The target is the ascorbate-specific PTS system EIIA component from Bacillota.

Target sequence: MHDLISLDNIIIIDSVKDWLEAIETAVRPLVENEYVEERYIQAIIDNTKEYGPYYVLAPNIAMPHARPDQGVLKKQIGILLLRNPIKFSEDGYEVRLIITLAATDSKSHLEALGRLSELLGNDAHVSKIIDAQDKEEIYRLFQL

Starting minibinder: MELTSNEQRKIKIAVGGYSYDYIEEEDDEEDFYEDIKDQLAKVFGSEDPEIFEYISGLSAEELAEFLKKNLPEFIKEYFQ

The two are predicted to dock like this:
């Protein structure tokens, strides 16, 4: 995980207005740090509108992403932690932890999902991440 | 086989992003489930030997039925 996560791409904030602001806020550091192009944000939004929030798969966690050819420059993960949850759909899970995936190809994408699955497959570990006080703590929790 | 809450979470995370990539890149259903089987074997292999052995023994069709039974809302939207 250490090669996919940088402190510069971790954000902790109290709240966002809706899932659109959530995506914008979560992905913006990856745009600023040149891991993805601006159009990657729009691609995730467009895909969500077309297919629904396919990346909200478990309580507390969303993993927004689009295809590598939709604006990925370099592989990276961005992390947004919300103190107050949002929903991406009326019937969906409450989400506090938004993990943006940027992968340069489908195999790198699947590998990142596997690593995240091992890390986030434990409810107790997810709770520790959600309760983190600062981004340095989040960074350390993702190194395991 | 019945999945624990944590096992369901691991499968959902490991599979969910890949199902989107599959829809965009390929449409051969058998190859898709073989890739999912390989992915799940990596996720469970060292720490969850019972579920690793069970999933490794499934055919693509059996895996599809297993996922449909245990994760119906997710599978219904993406794998149908």
């Amino acid at each position: 995980m250490h090669d996919l996560i940088s402190l510069d791409n971790i954000i902790i904030i109290d709240s966002v207005k809706d899932w659109l602001e959530a995506i914008e806020t979560a992905v913006r550091p990856l745009v600023e740090n040149e891991y993805v192009e601006e159009r990657y944000i729009q691609a995730i939004i467009d895909n969500t509108k077309e297919y629904g929030p396919y990346y909200v798969l478990a309580p507390n966690i969303a993993m927004p992403h689009a295809r590598p050819d939709q604006g990925v420059l370099k592989k990276q993960i961005g992390i947004l932690l919300l103190r107050n949850p949002i929903k991406f759909s009326e019937d969906g899970y409450e989400v506090r932890l938004i993990i943006t995936l940027a992968a340069t190809d489908s195999k790198s994408h699947l590998e990142a999902l596997g690593r995240l699955s091992e890390l986030l497959g434990n409810d107790a570990h997810v709770s520790k991440i959600i309760d983190a006080q600062d981004k340095e703590e989040i960074y350390r929790l993702f190194q395991l | 086989m019945e999945l624990t809450s944590n096992e369901q979470r691991k499968i959902k995370i490991a599979v969910g992003g890949y199902s989107y990539d599959y829809i965009e890149e390929e449409d051969d259903e058998e190859d898709f489930y073989e890739d999912i089987k390989d992915q799940l074997a990596k996720v469970f292999g060292s720490e969850d030997p019972e579920i690793f052995e069970y999933i490794s023994g499934l055919s693509a069709e059996e895996l599809a039925e297993f996922l449909k039974k245990n994760l119906p809302e997710f599978i219904k939207e993406y794998f149908q």

Every structure and binding outcome here comes from prediction, not from measurement.

## Design 1: K10->R + Y18->K

If only mutations that improve binding are worth keeping, does K10->R + Y18->K qualify? It doesn't; predicted binding goes down. In the parent sequence, binder K10 hydrogen-bonds through its backbone to target S117, and binder Y18 rests against target L110. The variant has no reliable pose, but lysine may be a poor neighbor for that leucine.

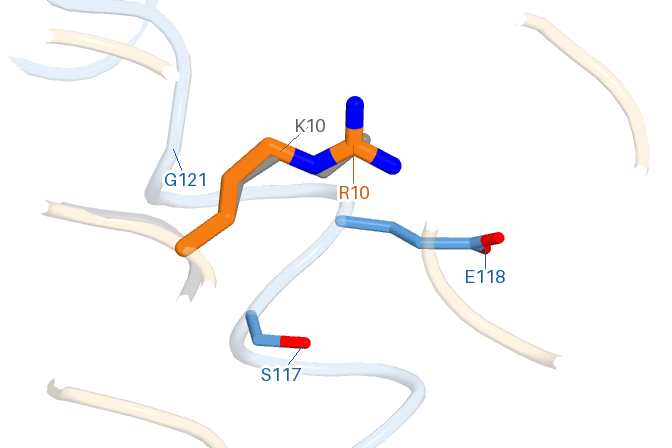
K10->R near target S117, E118 and G121, with the old side chain gray, the new one orange and target residues blue. These views use one predicted model apiece and draw its polar contacts as dashes; some don't hold up in repeat predictions, and the text doesn't count them.

## Design 2: K10->I + Y20->F + E24->R

Does K10->I + Y20->F + E24->R bind about as well as the parent sequence? No, it is predicted to bind worse, and its placement is uncertain. Phenylalanine lacks the hydroxyl that likely makes binder Y20's hydrogen bond to target N47. Binder E24 forms a salt bridge with target R67, so reversing its charge could bring repulsion.

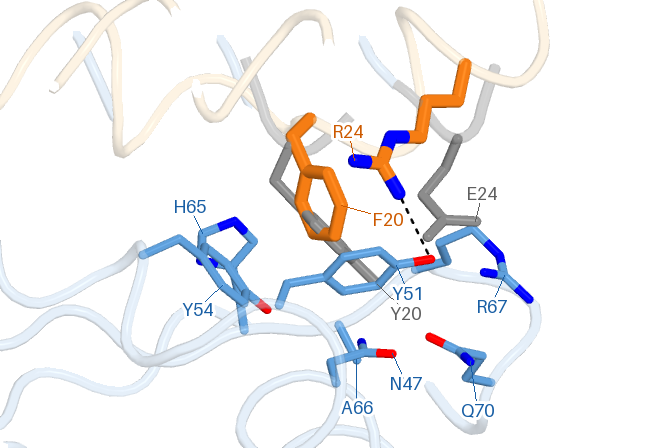
Y20->F + E24->R beside target N47, Y51, Y54 and R67.

## Design 3: I13->Y + D21->Q

Does I13->Y + D21->Q bind less tightly than the parent sequence? Yes, according to the prediction, which finds no dependable pose. Binder I13 nestles among target M63, L116, S117 and L120, a largely hydrophobic patch where tyrosine may be too bulky. Binder D21's hydrogen bond to target H109 is also at risk.

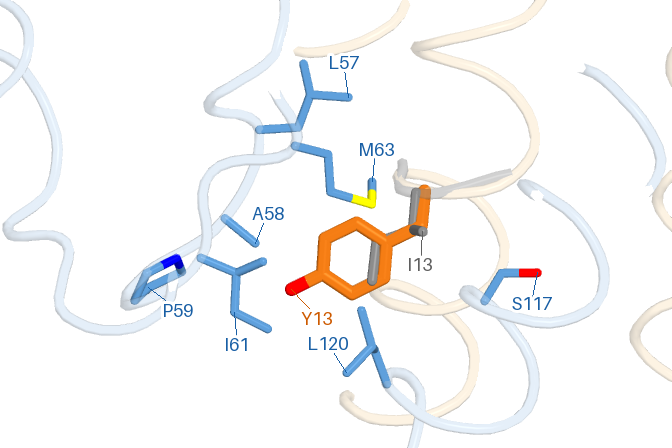
I13->Y among target M63, S117 and L120.

## Design 4: I13->N + Y18->I + Y20->L

Does I13->N + Y18->I + Y20->L earn a place by improving binding? It doesn't; computed binding falls, with no clear docking position. Asparagine would bring a polar amide to the greasy patch around target M63, while the other mutations remove rings that lean on target L110, Y51 and Y54.

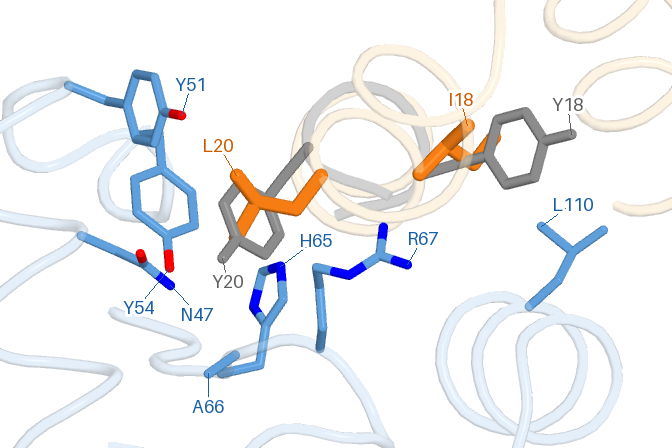
Y18->I + Y20->L with target Y51, Y54, R67 and L110.

## Design 5: Y20->M + E24->M

Is Y20->M + E24->M an even match for the parent sequence? No, it is predicted to bind better, and both mutations carry forward. The binder gives up hydrogen bonds to target N47 and Y51 and a salt bridge to R67. Instead, both methionines lie against target Y51 and Y54, suggesting that flexible, nonpolar side chains suit these rings.

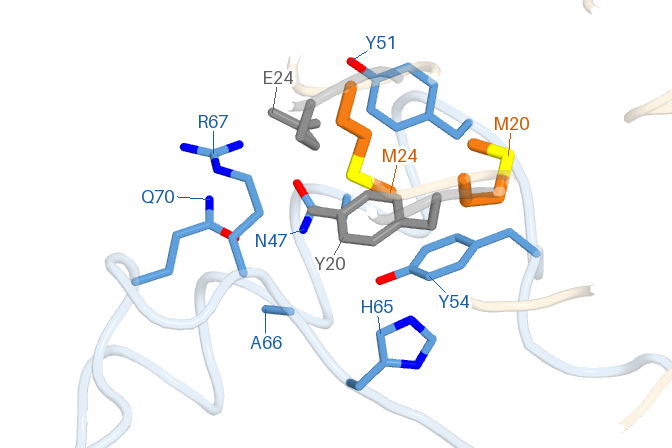
Y20->M + E24->M alongside target N47, Y51, Y54 and R67.

## Design 6: R9->L + K10->H + K42->R

Does R9->L + K10->H + K42->R loosen the binder's grip? Yes, predicted binding is far weaker. Leucine cannot reproduce binder R9's salt bridge to target D123 or its hydrogen bonds to the target backbone, and histidine may fit poorly against target S117 and E118. Without a trustworthy pose, the cause stays open.

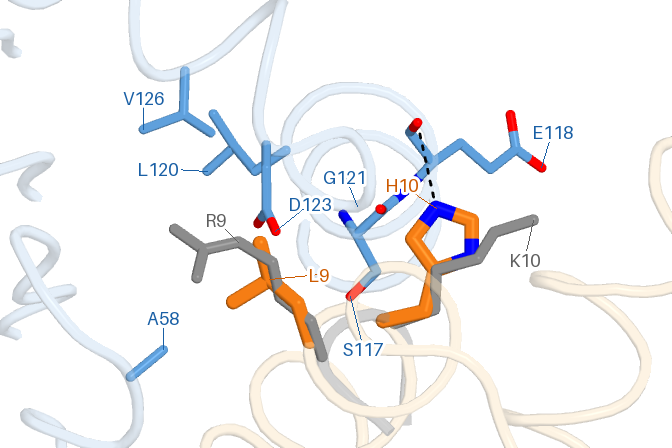
R9->L + K10->H near target S117, E118, G121 and D123.

## Design 7: E25->M + S46->K

On a budget reserved for improvements, does E25->M + S46->K make the cut? It doesn't; predicted binding is about flat, so the parent sequence stays. Binder loop residue E25 loses its salt bridge to target R67, which hints that this pairing is dispensable. Binder position 46 makes no lasting contact either way.

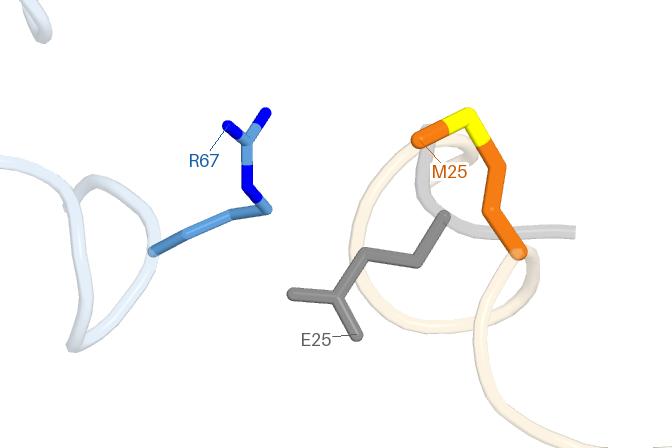
E25->M next to target R67.

## Design 8: Y18->H + D21->F + S56->K

Do Y18->H + D21->F + S56->K and the parent sequence bind about equally? No, the variant's modelled binding is stronger, and it becomes the parent sequence. Binder H18 keeps tyrosine's contacts with target S106 and L110, reaches L113, and hydrogen-bonds to S106 and H109. Binder F21 trades a hydrogen bond to target H109 for packing against P68, S106 and H109. Either ring could explain the gain, while binder K56 stays off the interface.

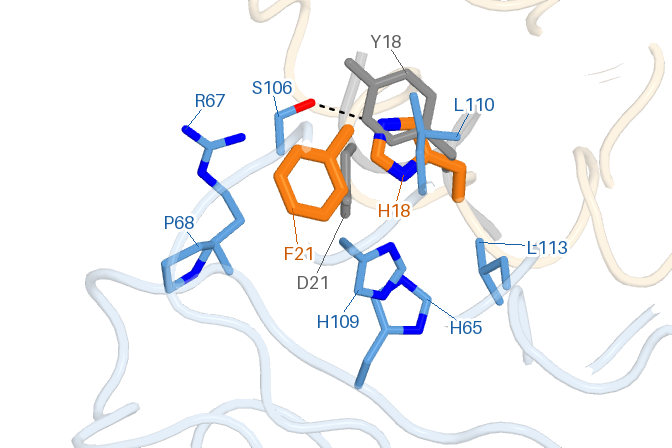
Y18->H + D21->F with target P68, S106, H109, L110 and L113.

## Design 9: I36->V + Y78->H

Is I36->V + Y78->H a weaker binder than the parent sequence? Yes, it is predicted to be. Binder position 36 has no stable target contact, and position 78 merely shifts from grazing target Y51 to grazing Y54 and L57. These contacts don't explain the decline.

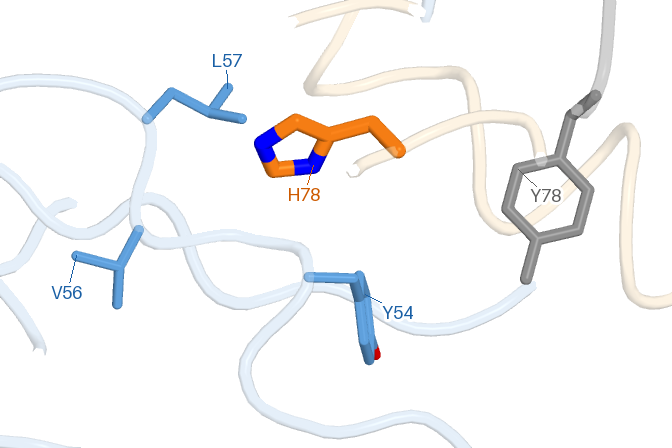
Y78->H near target Y54, V56 and L57, with the old binder overlaid on the new pose.

## Design 10: R9->M + Y33->L + A64->Y

Does R9->M + Y33->L + A64->Y qualify as an improvement? It does; predicted binding goes up, and all three mutations are kept. Binder M9 gives up arginine's salt bridge to target D123 and settles against A58, I61 and G121, plausibly a good home for a nonpolar chain. Binder positions 33 and 64 hold no steady target contact, though they could act through the fold.

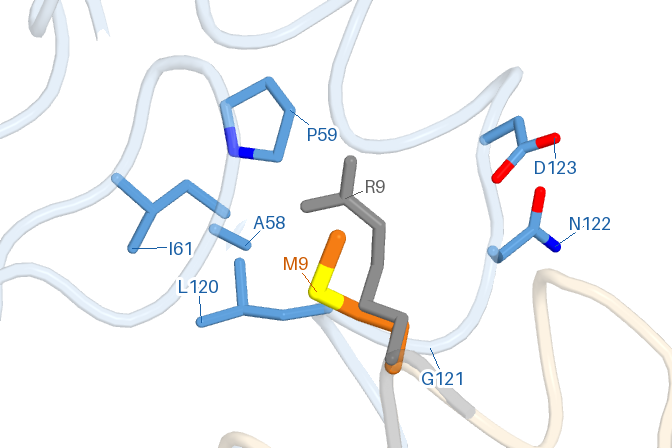
R9->M among target A58, I61, G121 and D123.

## Design 11: S5->E + Q39->E + S46->K

Does S5->E + Q39->E + S46->K leave binding roughly unchanged? No, computed binding is far worse. Binder E5 puts a negative charge near target D123, and binder E39 loses glutamine's hydrogen bond to the backbone of target L110. A new salt bridge from binder K46 to target E118 comes as binder K10 loses its own, so it may add little.

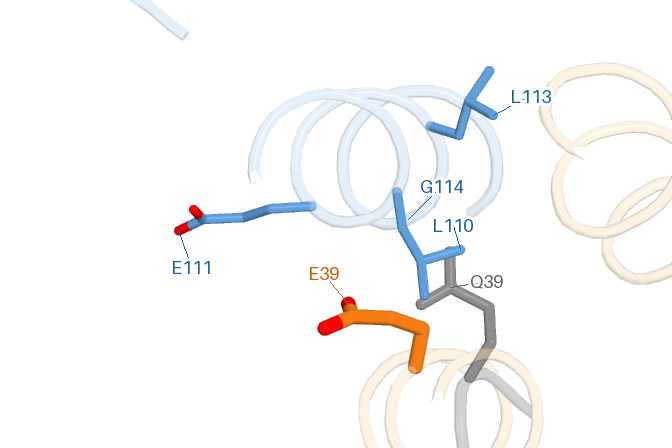
Q39->E beside target L110, E111, L113 and G114.

## Design 12: F32->L + Q39->E + I75->V

Does F32->L + Q39->E + I75->V hold the target less tightly than the parent sequence? Yes, far less tightly in the prediction, and no convincing pose emerges. Binder Q39's hydrogen bond is again at stake. Binder F32 and I75 make no persistent target contact, so shrinking them may unsettle the binder's own fold.

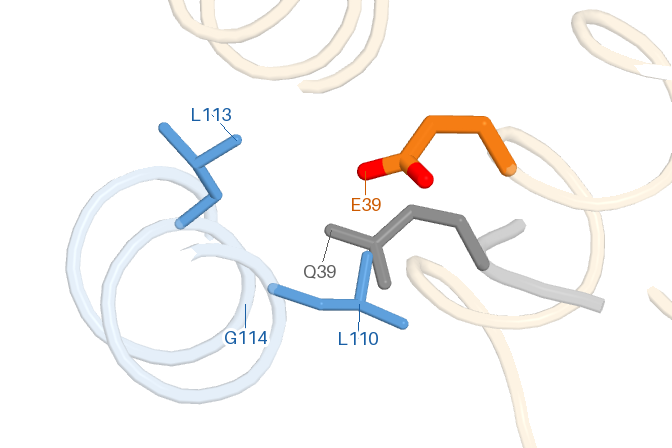
Q39->E with target L110, L113 and G114.

## Design 13: I13->M + A14->L + I23->V

If only gains count, is I13->M + A14->L + I23->V worth keeping? It isn't; predicted binding drops. Binder L14 presses against target L113, but binder position 13 loses target L116 and position 23 loses target Y54. The added packing apparently fails to cover those losses.

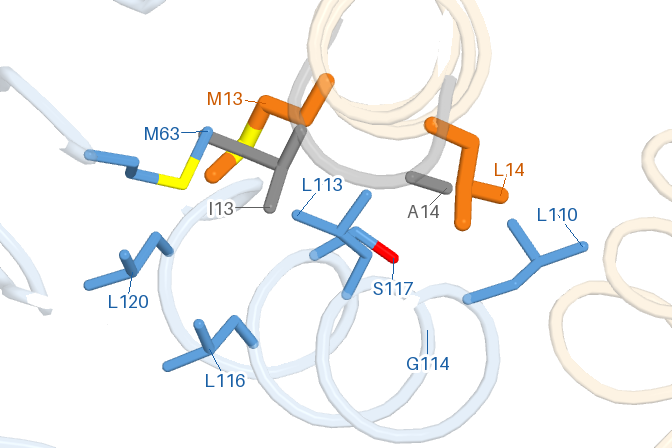
I13->M + A14->L among target M63, L113, L116 and L120.

## Design 14: N6->V + Y22->F + E25->K

Is N6->V + Y22->F + E25->K on a par with the parent sequence? No, it is predicted to bind far worse and cannot be placed reliably. Valine has no side-chain group to replace binder N6's hydrogen bond to the backbone of target D123. Binder K25 may also repel target R67, which E25 attracts.

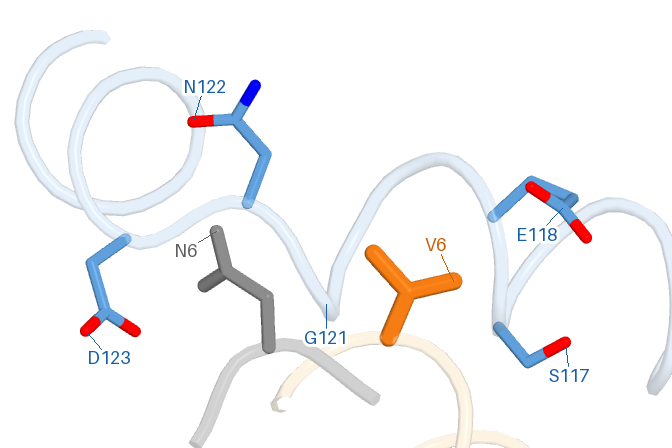
N6->V near target G121, N122 and D123.

## Design 15: I13->Q + A14->L

Does I13->Q + A14->L weaken binding? Yes, modelled binding falls sharply. Binder Q13 keeps target M63 but loses L116, S117 and L120, even as binder L14 packs against target L110 and L113. Design 13 shares L14 and suffers less, which points toward the polar glutamine without isolating it.

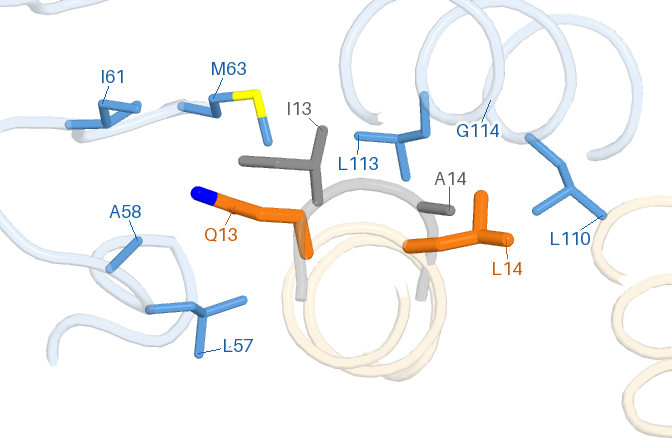
I13->Q + A14->L with target M63, L110 and L113.

## Design 16: S5->V + I13->W + Q39->L

Would S5->V + I13->W + Q39->L make a shortlist of improvements? It wouldn't; predicted binding goes down steeply. Binder W13 reaches target L57, A58 and I61 but loses L116, and binder positions 6 and 39 lose their hydrogen bonds to the target backbone. The large ring may nudge the helix out of place.

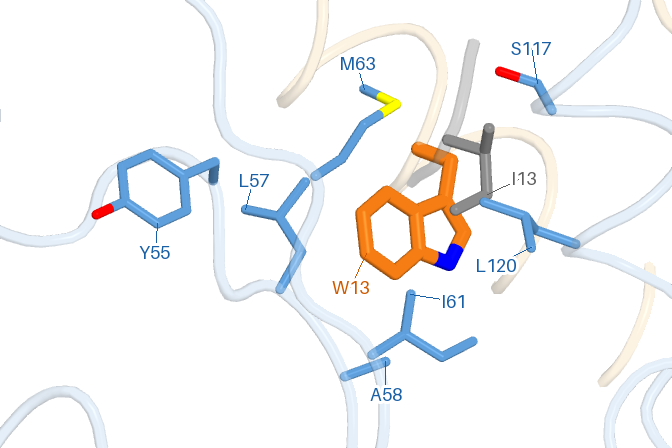
I13->W among target L57, A58, I61, M63 and L120.

## Design 17: A14->V + Q39->E

Does A14->V + Q39->E bind about the same as the parent sequence? No, it is predicted to bind better, and both mutations stay. Binder V14, like alanine, only brushes the target. Binder E39 loses the hydrogen bond to target L110 but still rests against it, and joins binder V43 in contacting target G114. The helices may sit together more snugly, though Q39->E also appears in two much poorer designs, so its own effect is unclear.

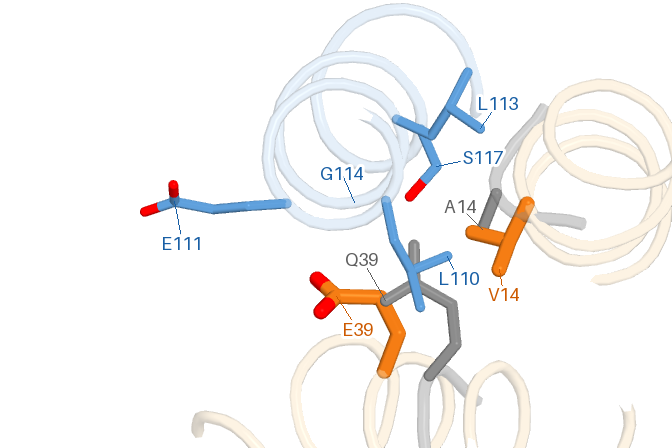
A14->V + Q39->E beside target L110, L113, G114 and S117.

## What the target wants

Design 17 is the best overall, with predicted binding far better than the starting minibinder's.

Final sequence: MELTSNEQMKIKIVVGGHSMFYIMEEDDEEDFLEDIKDELAKVFGSEDPEIFEYIKGLSAEELYEFLKKNLPEFIKEYFQ

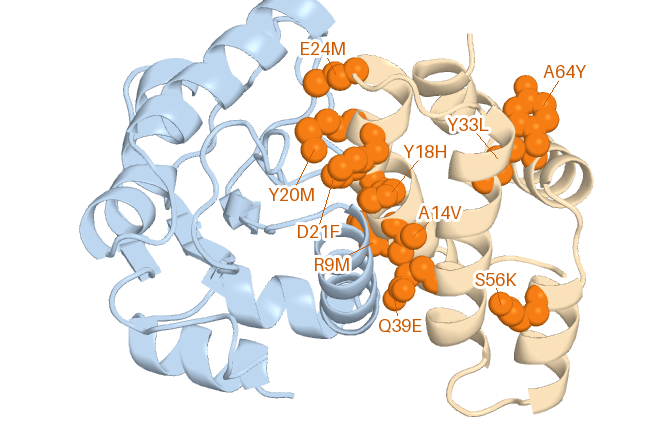
The final complex, with the target pale blue, the binder pale orange and side chains that differ from the start as orange spheres.

The predictions favor a largely nonpolar face along the binder's first helix. Isoleucine at 13 fits against target M63 and L120, methionine at 9 meets target A58 and G121, and methionines at 20 and 24 join I23 in covering target Y51 and Y54. Histidine at 18 and phenylalanine at 21 supply rings around target S106 and H109. From the second helix, binder E39 and V43 rest on target G114.

The favored design also keeps selected hydrogen bonds, notably from binder H18 to target S106 and H109, and from binder N6 to the backbone of target D123. The starting salt bridges at binder positions 9 and 24 appear expendable when packing replaces them.

The predictions argue against polar or bulky replacements for binder I13, and even the methionine design falls short. They also discourage positive charge near target R67, negative charge near target D123, and trimming binder F32, I36 or I75. Because every design combines mutations, these preferences remain inferences.